# Substitutions in a minibinder against a rhodanese domain-containing protein

The target is a rhodanese domain-containing protein from Lactobacillales.

Target sequence: MDRAAHGGCTWRDGVICITDSYAVTPHFNNGYAGIVAADPYYYATIESNSGSGVQVVYGNWTSRFSGSTVYQIGVKKTSIRDDQKVAYWAARQIGKPYNYEFFNINTRSKFYCSQLVWAGYKDVTGVDIGTWDWGSAIHPFELLKSRETILIYRSKSVWY

Starting binder: QEQEEIFKKAYEDLKKNLKKALKKAKGNPKKYKRVKEFYIWAASIFAENGQYELFDKMIKLIQ

A model of the two together, with the target as the first chain:
């Protein structure tokens, strides 16, 4: 609760972004996660997407995922400075490949989306933000459901 | 070729772990549902990468 809130949809370094449906392709994709980037990447998130690996992606998540709900969450025990350090850590992972070994969550040579987020907070701050209710790998939604996290922002779906 | 080997290894690892996870979750409907949600999510990664045969195999196992 000591995190400074700088508005609704925030670009504060290290804030976790989650969407509840990446269902544009395919219908069964039901979660994606990323981390708001620190300088020099403005209005961007660090993400690991299948096919591309770890990269910086620019743009407002509510526009990018307009057909779904976007959540932004913080970690209860971490400070603004801790979150910024996580964002810097995430940027150092850019260029690493996607991790298709979903149960190999301890590797740092490759990442899947939710693993990247979990690993950043675990390595930098020591806080384990997993619930482990989805098994021994990390589902994007368990980050949202964790007792260690708190909701900052939830989008309203924008339908045209 | 190397990418196909990666997906095949991912599938075999998921298959092995799925059987154990569902067995452990038997009798607990909430855990059973969440295990299935994880494996459906993981299976969607195959479809996203054009690995439709492996996707179909995963969905069949989850049932």
């Amino acid at each position: 609760m000591d995190r400074a809130a700088h508005g609704g949809c925030t670009w504060r370094d290290g804030v976790i972004c989650i969407t509840d449906s990446y269902a544009v392709t395919p219908h069964f994709n039901n979660g994606y996660a990323g981390i708001v980037a620190a300088d020099p990447y403005y209005y961007a998130t660090i993400e690991s997407n299948s096919g591309s690996g770890v990269q910086v992606v620019y743009g407002n998540w509510t526009s990018r995922f307009s057909g779904s709900t976007v959540y932004q969450i913080g970690v209860k025990k971490t400070s603004i400075r801790d979150d910024q350090k996580v964002a810097y850590w995430a940027a150092r992972q850019i260029g690493k490949p996607y991790n298709y070994e979903f149960f190999n969550i301890n590797t740092r040579s490759k990442f899947y989306c939710s693993q990247l987020v979990w690993a950043g907070y675990k390595d930098v701050t020591g806080v384990d933000i997993g619930t482990w209710d989805w098994g021994s790998a990390i589902h994007p939604f368990e980050l949202l459901k964790s007792r260690e996290t708190i909701l900052i922002y939830r989008s309203k779906s924008v339908w045209y | 070729q190397e990418q196909e080997e990666i997906f095949k290894k991912a599938y075999e690892d998921l298959k092995k772990n799925l059987k154990k996870a569902l067995k452990k979750a038997k009798g607990n409907p909430k855990k059973y549902k969440r295990v299935k949600e994880f494996y459906i999510w993981a299976a969607s990664i195959f479809a996203e990468n054009g690995q439709y045969e492996l996707f179909d195999k995963m969905i069949k196992l989850i049932q």

All structures and outcomes here are computed predictions, with no laboratory measurement behind them.

## I6L, A10G and R34V

With I6L, A10G and R34V in place, predicted binding is far weaker than for the template (the best design so far, here the starting binder). In helix 1, Leu6 and Gly10 only graze target Tyr100. In helix 2, Val34 cannot keep arginine's salt bridge to target Asp133, and binder Glu37 loses its hydrogen bond to target Trp134. Any of these losses may contribute.

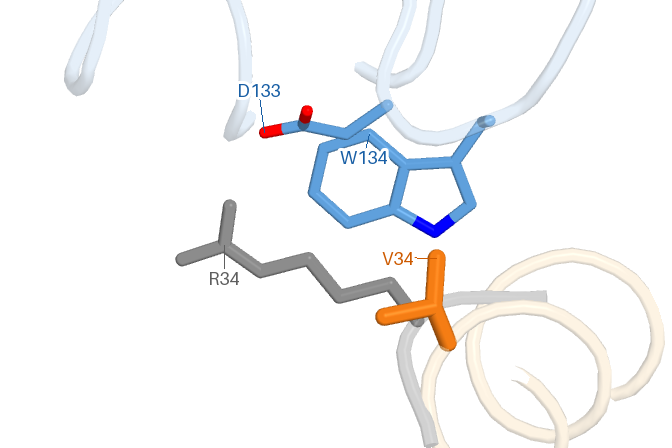
R34V beside target Asp133 and Trp134, with the old side chain gray, the new one orange and target residues blue. The close-ups each come from a single predicted structure, whose polar contacts are dashed; the description keeps to bonds found in a majority of the models.

## A10L, E37D and F38Y

Incorporating A10L, E37D and F38Y is predicted to reduce affinity sharply. Leu10 makes little contact with target Tyr100, and the shorter Asp37 no longer reaches target Trp134. Tyr38 gives up target Phe102, Phe103 and Ala137, perhaps because its hydroxyl suits this nonpolar patch poorly. The template stays.

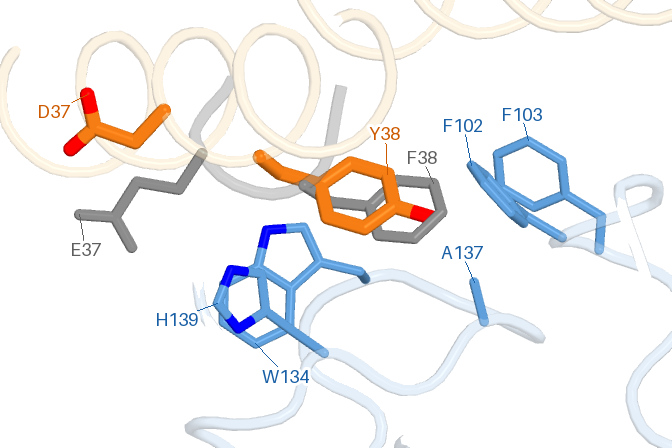
F38Y and E37D with target Phe102, Phe103, Trp134 and His139.

## F7K

The predicted effect of F7K on binding is neutral, and it is not retained. Lysine lies against target Tyr100 as phenylalanine did, presumably through its methylene groups. The binder's Arg34 salt bridge disappears at no evident cost.

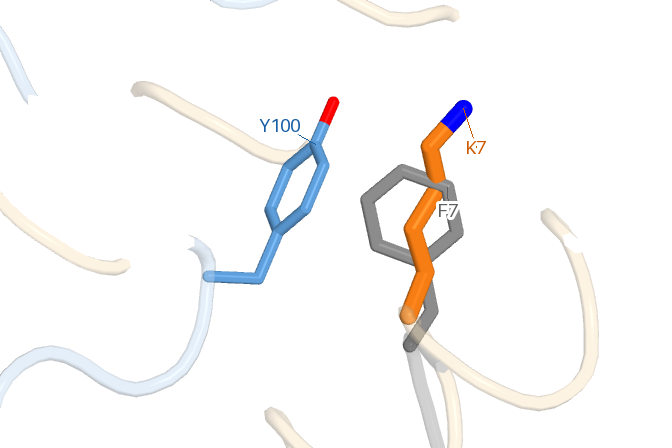
F7K beside target Tyr100.

## F38L

With F38L in place, modelled binding is stronger, and this variant becomes the template. Leu38 keeps target Trp134, Ala137 and His139 while releasing Phe102 and Phe103. The contacts alone do not explain the gain, though the smaller side chain may fit more comfortably.

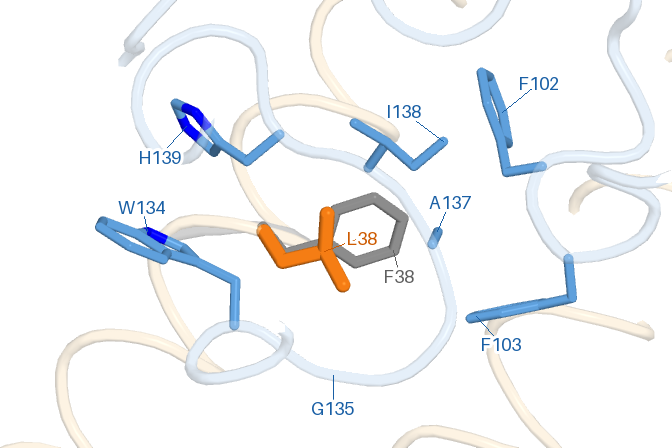
F38L among target Phe102, Phe103, Trp134, Ala137 and His139.

## F7M, D13E and A42V

Incorporating F7M, D13E and A42V is expected to reduce affinity, so the template stands. Met7 still meets target Tyr100 and Val42 target Phe102, while Glu13 loses a marginal contact. Binder Glu48 trades its hydrogen bond from target Ser50 to Asn30. The bulkier valine might displace helix 2, but its effect is not isolated.

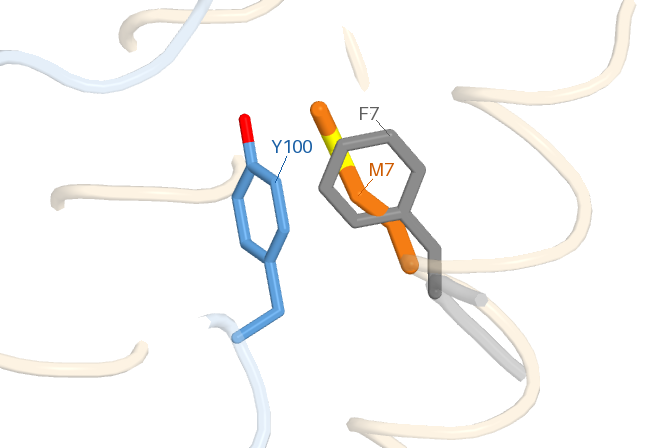
F7M beside target Tyr100.

## N17A, R34F and V35A

The computed effect of N17A, R34F and V35A on binding is a large reduction, and none is kept. Ala17 still touches target Phe103, while Ala35 loses a faint contact with target Trp134. Phe34 covers target Asp133 and Trp134 but offers the carboxylate no countercharge. Since F7K lost that bridge harmlessly, its absence is probably only part of the explanation.

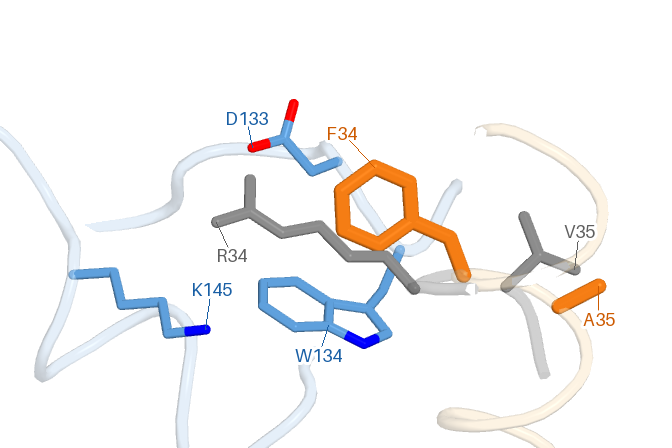
R34F and V35A near target Asp133, Trp134 and Lys145.

## L38I, E48L and I59F

With L38I, E48L and I59F in place, predicted binding is far weaker, and the template is unchanged. Ile38 keeps leucine's partners. Leu48, however, cannot hydrogen-bond to target Ser50, and Phe59 in helix 3 loses isoleucine's contact with target Phe28, making these the more visible suspects.

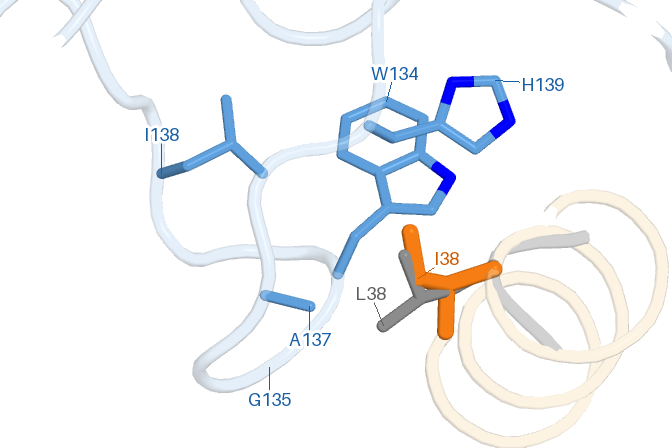
L38I beside target Trp134, Ala137 and His139.

## I6L, Y39L and I45M

Incorporating I6L, Y39L and I45M lowers expected affinity, and they are set aside. Leu6 and Leu39 preserve contact with target Tyr100 and Phe103, respectively. Met45 keeps target Phe102 but leaves Tyr100, and binder Glu48 loses its bond to target Ser50. A flexible, unbranched chain may fill the space between the rings less well.

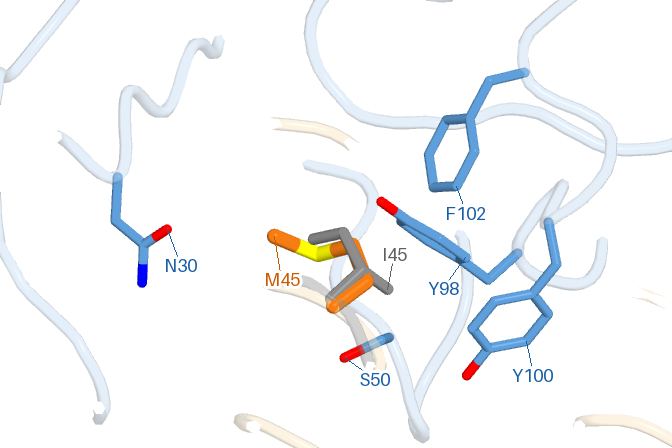
I45M near target Tyr98, Tyr100 and Phe102.

## K9R, A10F and I40Y

The predicted effect of K9R, A10F and I40Y is neutral, so the template stays. Arg9 loses lysine's salt bridge to target Glu101, and Tyr40 takes over isoleucine's contact with target Phe28. Phe10 reaches target Phe102 as well as Tyr100, but binder Leu14 and Ile45 both lose Phe102. Gains and losses may cancel.

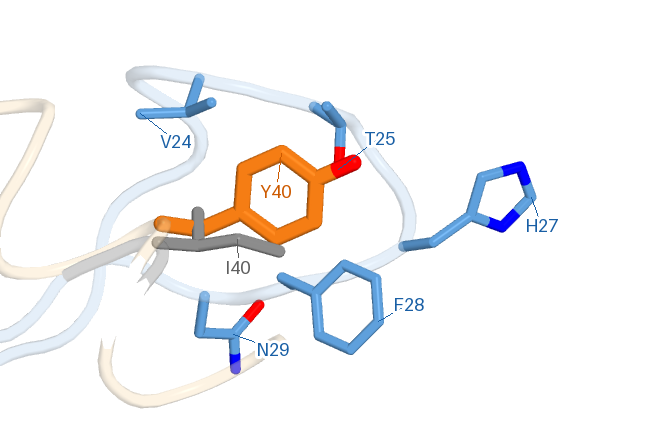
I40Y near target Val24, Thr25 and Phe28.

## A10E, K31F and E48P

With A10E, K31F and E48P in place, predicted binding is far weaker, and none is adopted. No reliable bound arrangement emerges, so the new contacts are unknown. Proline could distort helix 2 and cannot reproduce the Glu48 bond to target Ser50, while Glu10 would place a charge where alanine met target Tyr100.

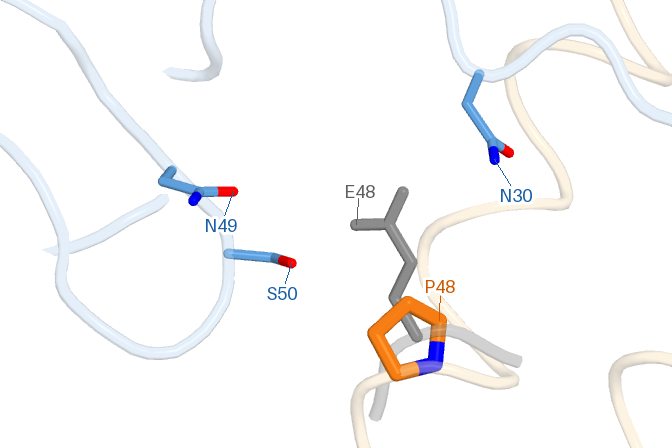
E48P laid onto the template's pose near target Asn30, Asn49 and Ser50.

## S44G, E48Q and N49D

Incorporating S44G, E48Q and N49D is predicted to boost affinity, and all enter the template. Gly44 gives up serine's hydrogen bond to target Asn30, which now bonds to the backbone of binder Trp41. Gln48, whose amide can both donate and accept, bonds to target Asn49 and Ser50 and rests against Tyr22 and Val24. Binder Asp49 keeps the bond to target Ser50 and adds one to Tyr100. Removing the serine side chain may let this polar network draw closer.

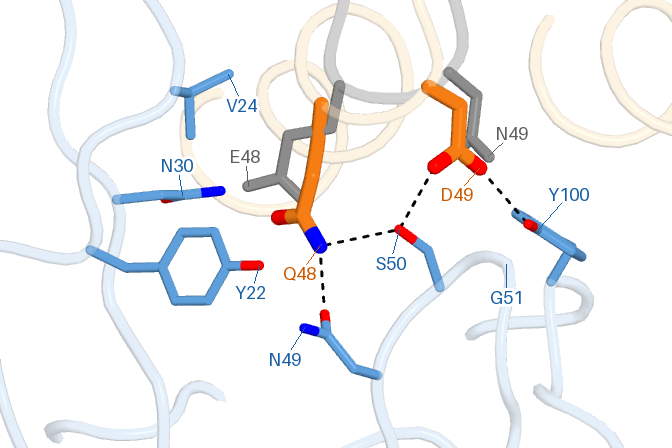
E48Q and N49D among target Tyr22, Val24, Asn49, Ser50 and Tyr100.

## L38F, G44S and Q48E

The effect of the reversions L38F, G44S and Q48E is a reduction in modelled binding, so the template holds. Phe38 regains target Phe103. Ser44 reclaims target Asn30 as the binder's Trp41 backbone bond disappears, and Glu48 merely brushes target Asn30 and Ser50. Binder Asp49 remains, so it apparently cannot sustain the network alone.

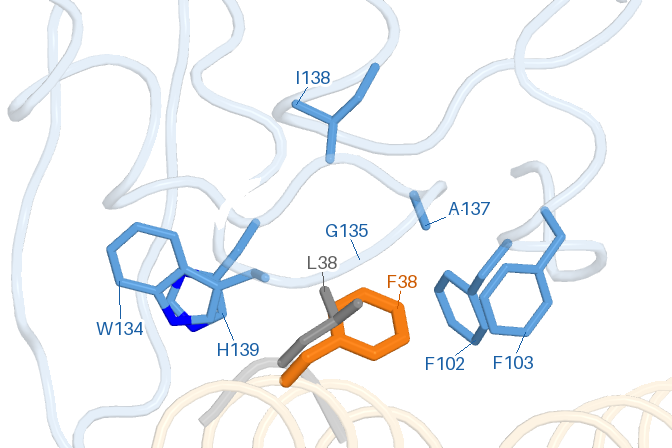
L38F among target Phe103, Trp134, Ala137 and His139.

## W41F

With W41F in place, predicted binding is far weaker, and tryptophan stays. Phe41 occupies the same pocket, among target Asn30, Phe102, Tyr112, His139 and Pro140, but lacks the indole NH that can bond to the Gly31 backbone. The backbone bond to Asn30 also goes, and binder Gln48 leaves target Tyr22 and Val24. This single substitution suggests that the indole anchors the helix through both shape and hydrogen bonding.

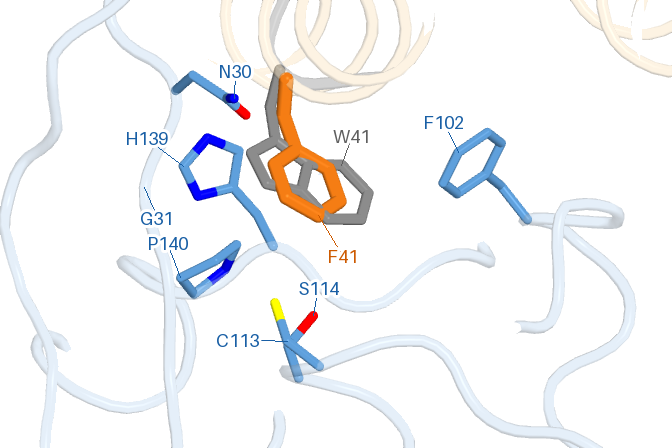
W41F among target Asn30, Gly31, Phe102, His139 and Pro140.

## Y52H

Incorporating Y52H is not expected to alter affinity, and it is not carried forward. Tyr52 in helix 3 only skims target Thr25, and histidine has no stable partner, consistent with a peripheral position.

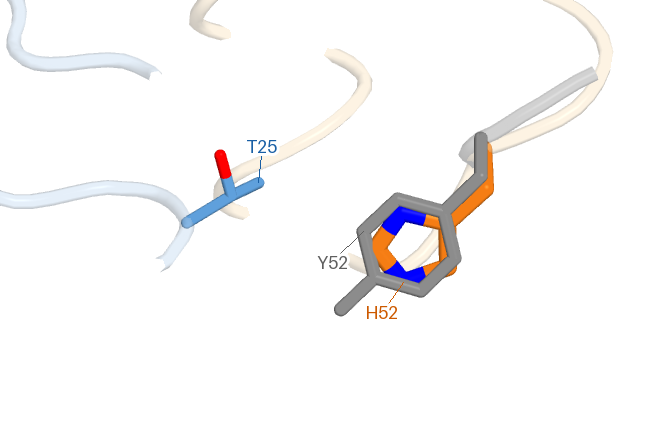
Y52H near target Thr25.

## D13V, R34A and Q48T

The computed effect of D13V, R34A and Q48T on binding is a reduction, leaving the template in place. Val13 improves contact with target Phe103, but Ala34 loses target Asp133. Thr48 touches target Ser50 without glutamine's hydrogen bonds or its reach to Tyr22 and Val24, suggesting that length matters alongside polarity.

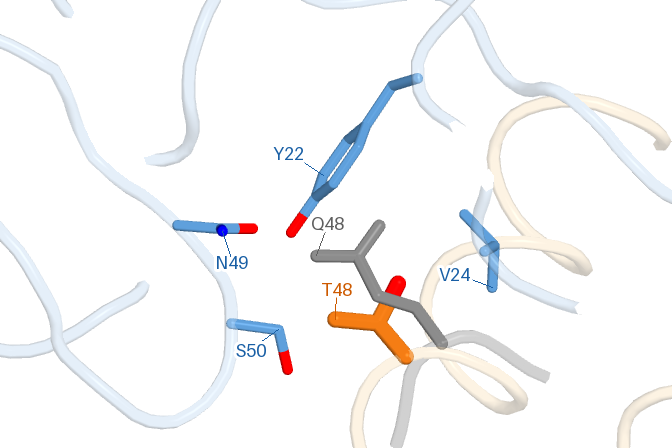
Q48T near target Tyr22, Val24, Asn49 and Ser50.

## F7L, R34N and A47K

With F7L, R34N and A47K in place, predicted binding is weaker, and the variant is dropped. Leu7 maintains contact with target Tyr100, and Lys47 stays marginal near target Val24. The short, neutral Asn34 keeps target Trp134 but loses Asp133, while binder Gln48 slips from target Tyr22. Either loss could matter.

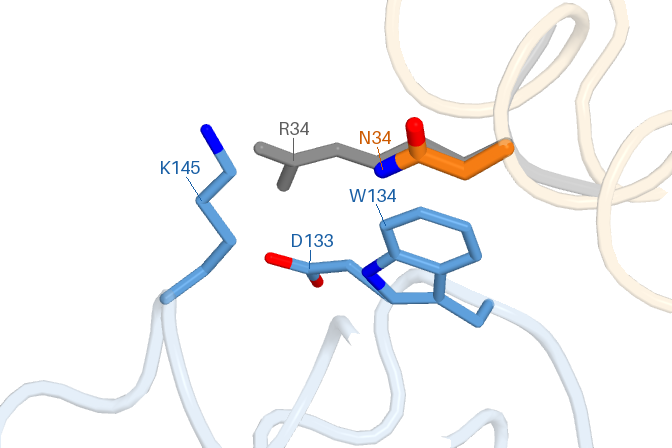
R34N near target Asp133, Trp134 and Lys145.

## F7Y, I45V and F46L

Incorporating F7Y, I45V and F46L is predicted to boost affinity, and all are kept. Tyr7 retains target Tyr100, which Leu46 now lightly touches. Val45 preserves isoleucine's contacts with target Tyr98, Tyr100 and Phe102. Binder Gln48 switches a hydrogen bond from target Asn49 to Asn30, and binder Lys31 settles against target Asp133. Smaller side chains may allow closer seating, though no substitution can be credited alone.

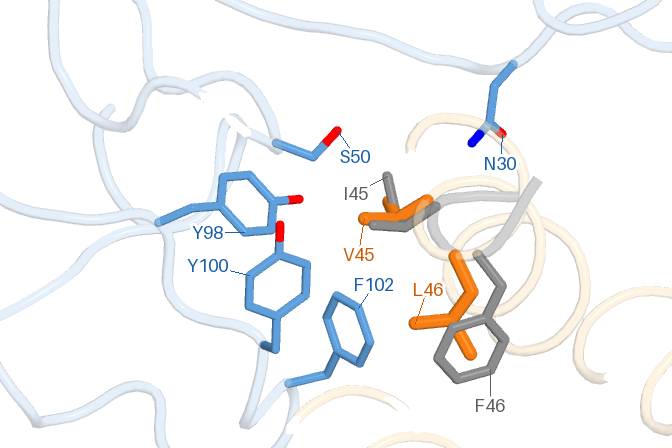
I45V and F46L near target Tyr98, Tyr100 and Phe102.

## What the target asks of a binder

The best design combines F7Y, F38L, S44G, I45V, F46L, E48Q and N49D. Its interface is confidently modelled, and its predicted binding is far stronger than the starting binder's.

Final binder: QEQEEIYKKAYEDLKKNLKKALKKAKGNPKKYKRVKELYIWAAGVLAQDGQYELFDKMIKLIQ

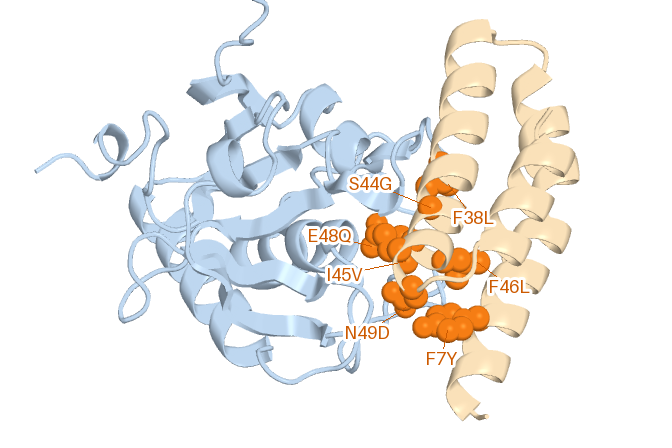
The final complex, with the target pale blue, the binder pale orange and substituted side chains as orange spheres.

The predictions favor an interface centered on helix 2, with binder Trp41 filling the pocket at target Gly31, Tyr112 and His139. They prefer leucine to phenylalanine at binder position 38, beside target Trp134. Target Tyr98, Tyr100 and Phe102 appear to suit compact nonpolar partners such as Ala42 and Val45, with helix 1 adding cover over Tyr100, Phe102 and Phe103. Binder positions 7 and 52 show some tolerance.

On grouped evidence, the predictions also favor Gly44 with Gln48 and Asp49, which bond around target Asn30, Ser50 and Tyr100, and Arg34 with Glu37 facing target Asp133 and Trp134. They argue most directly against shrinking Trp41 to phenylalanine. More tentatively, they discourage uncharged replacements for Arg34 and short, nonpolar or helix-breaking residues at position 48.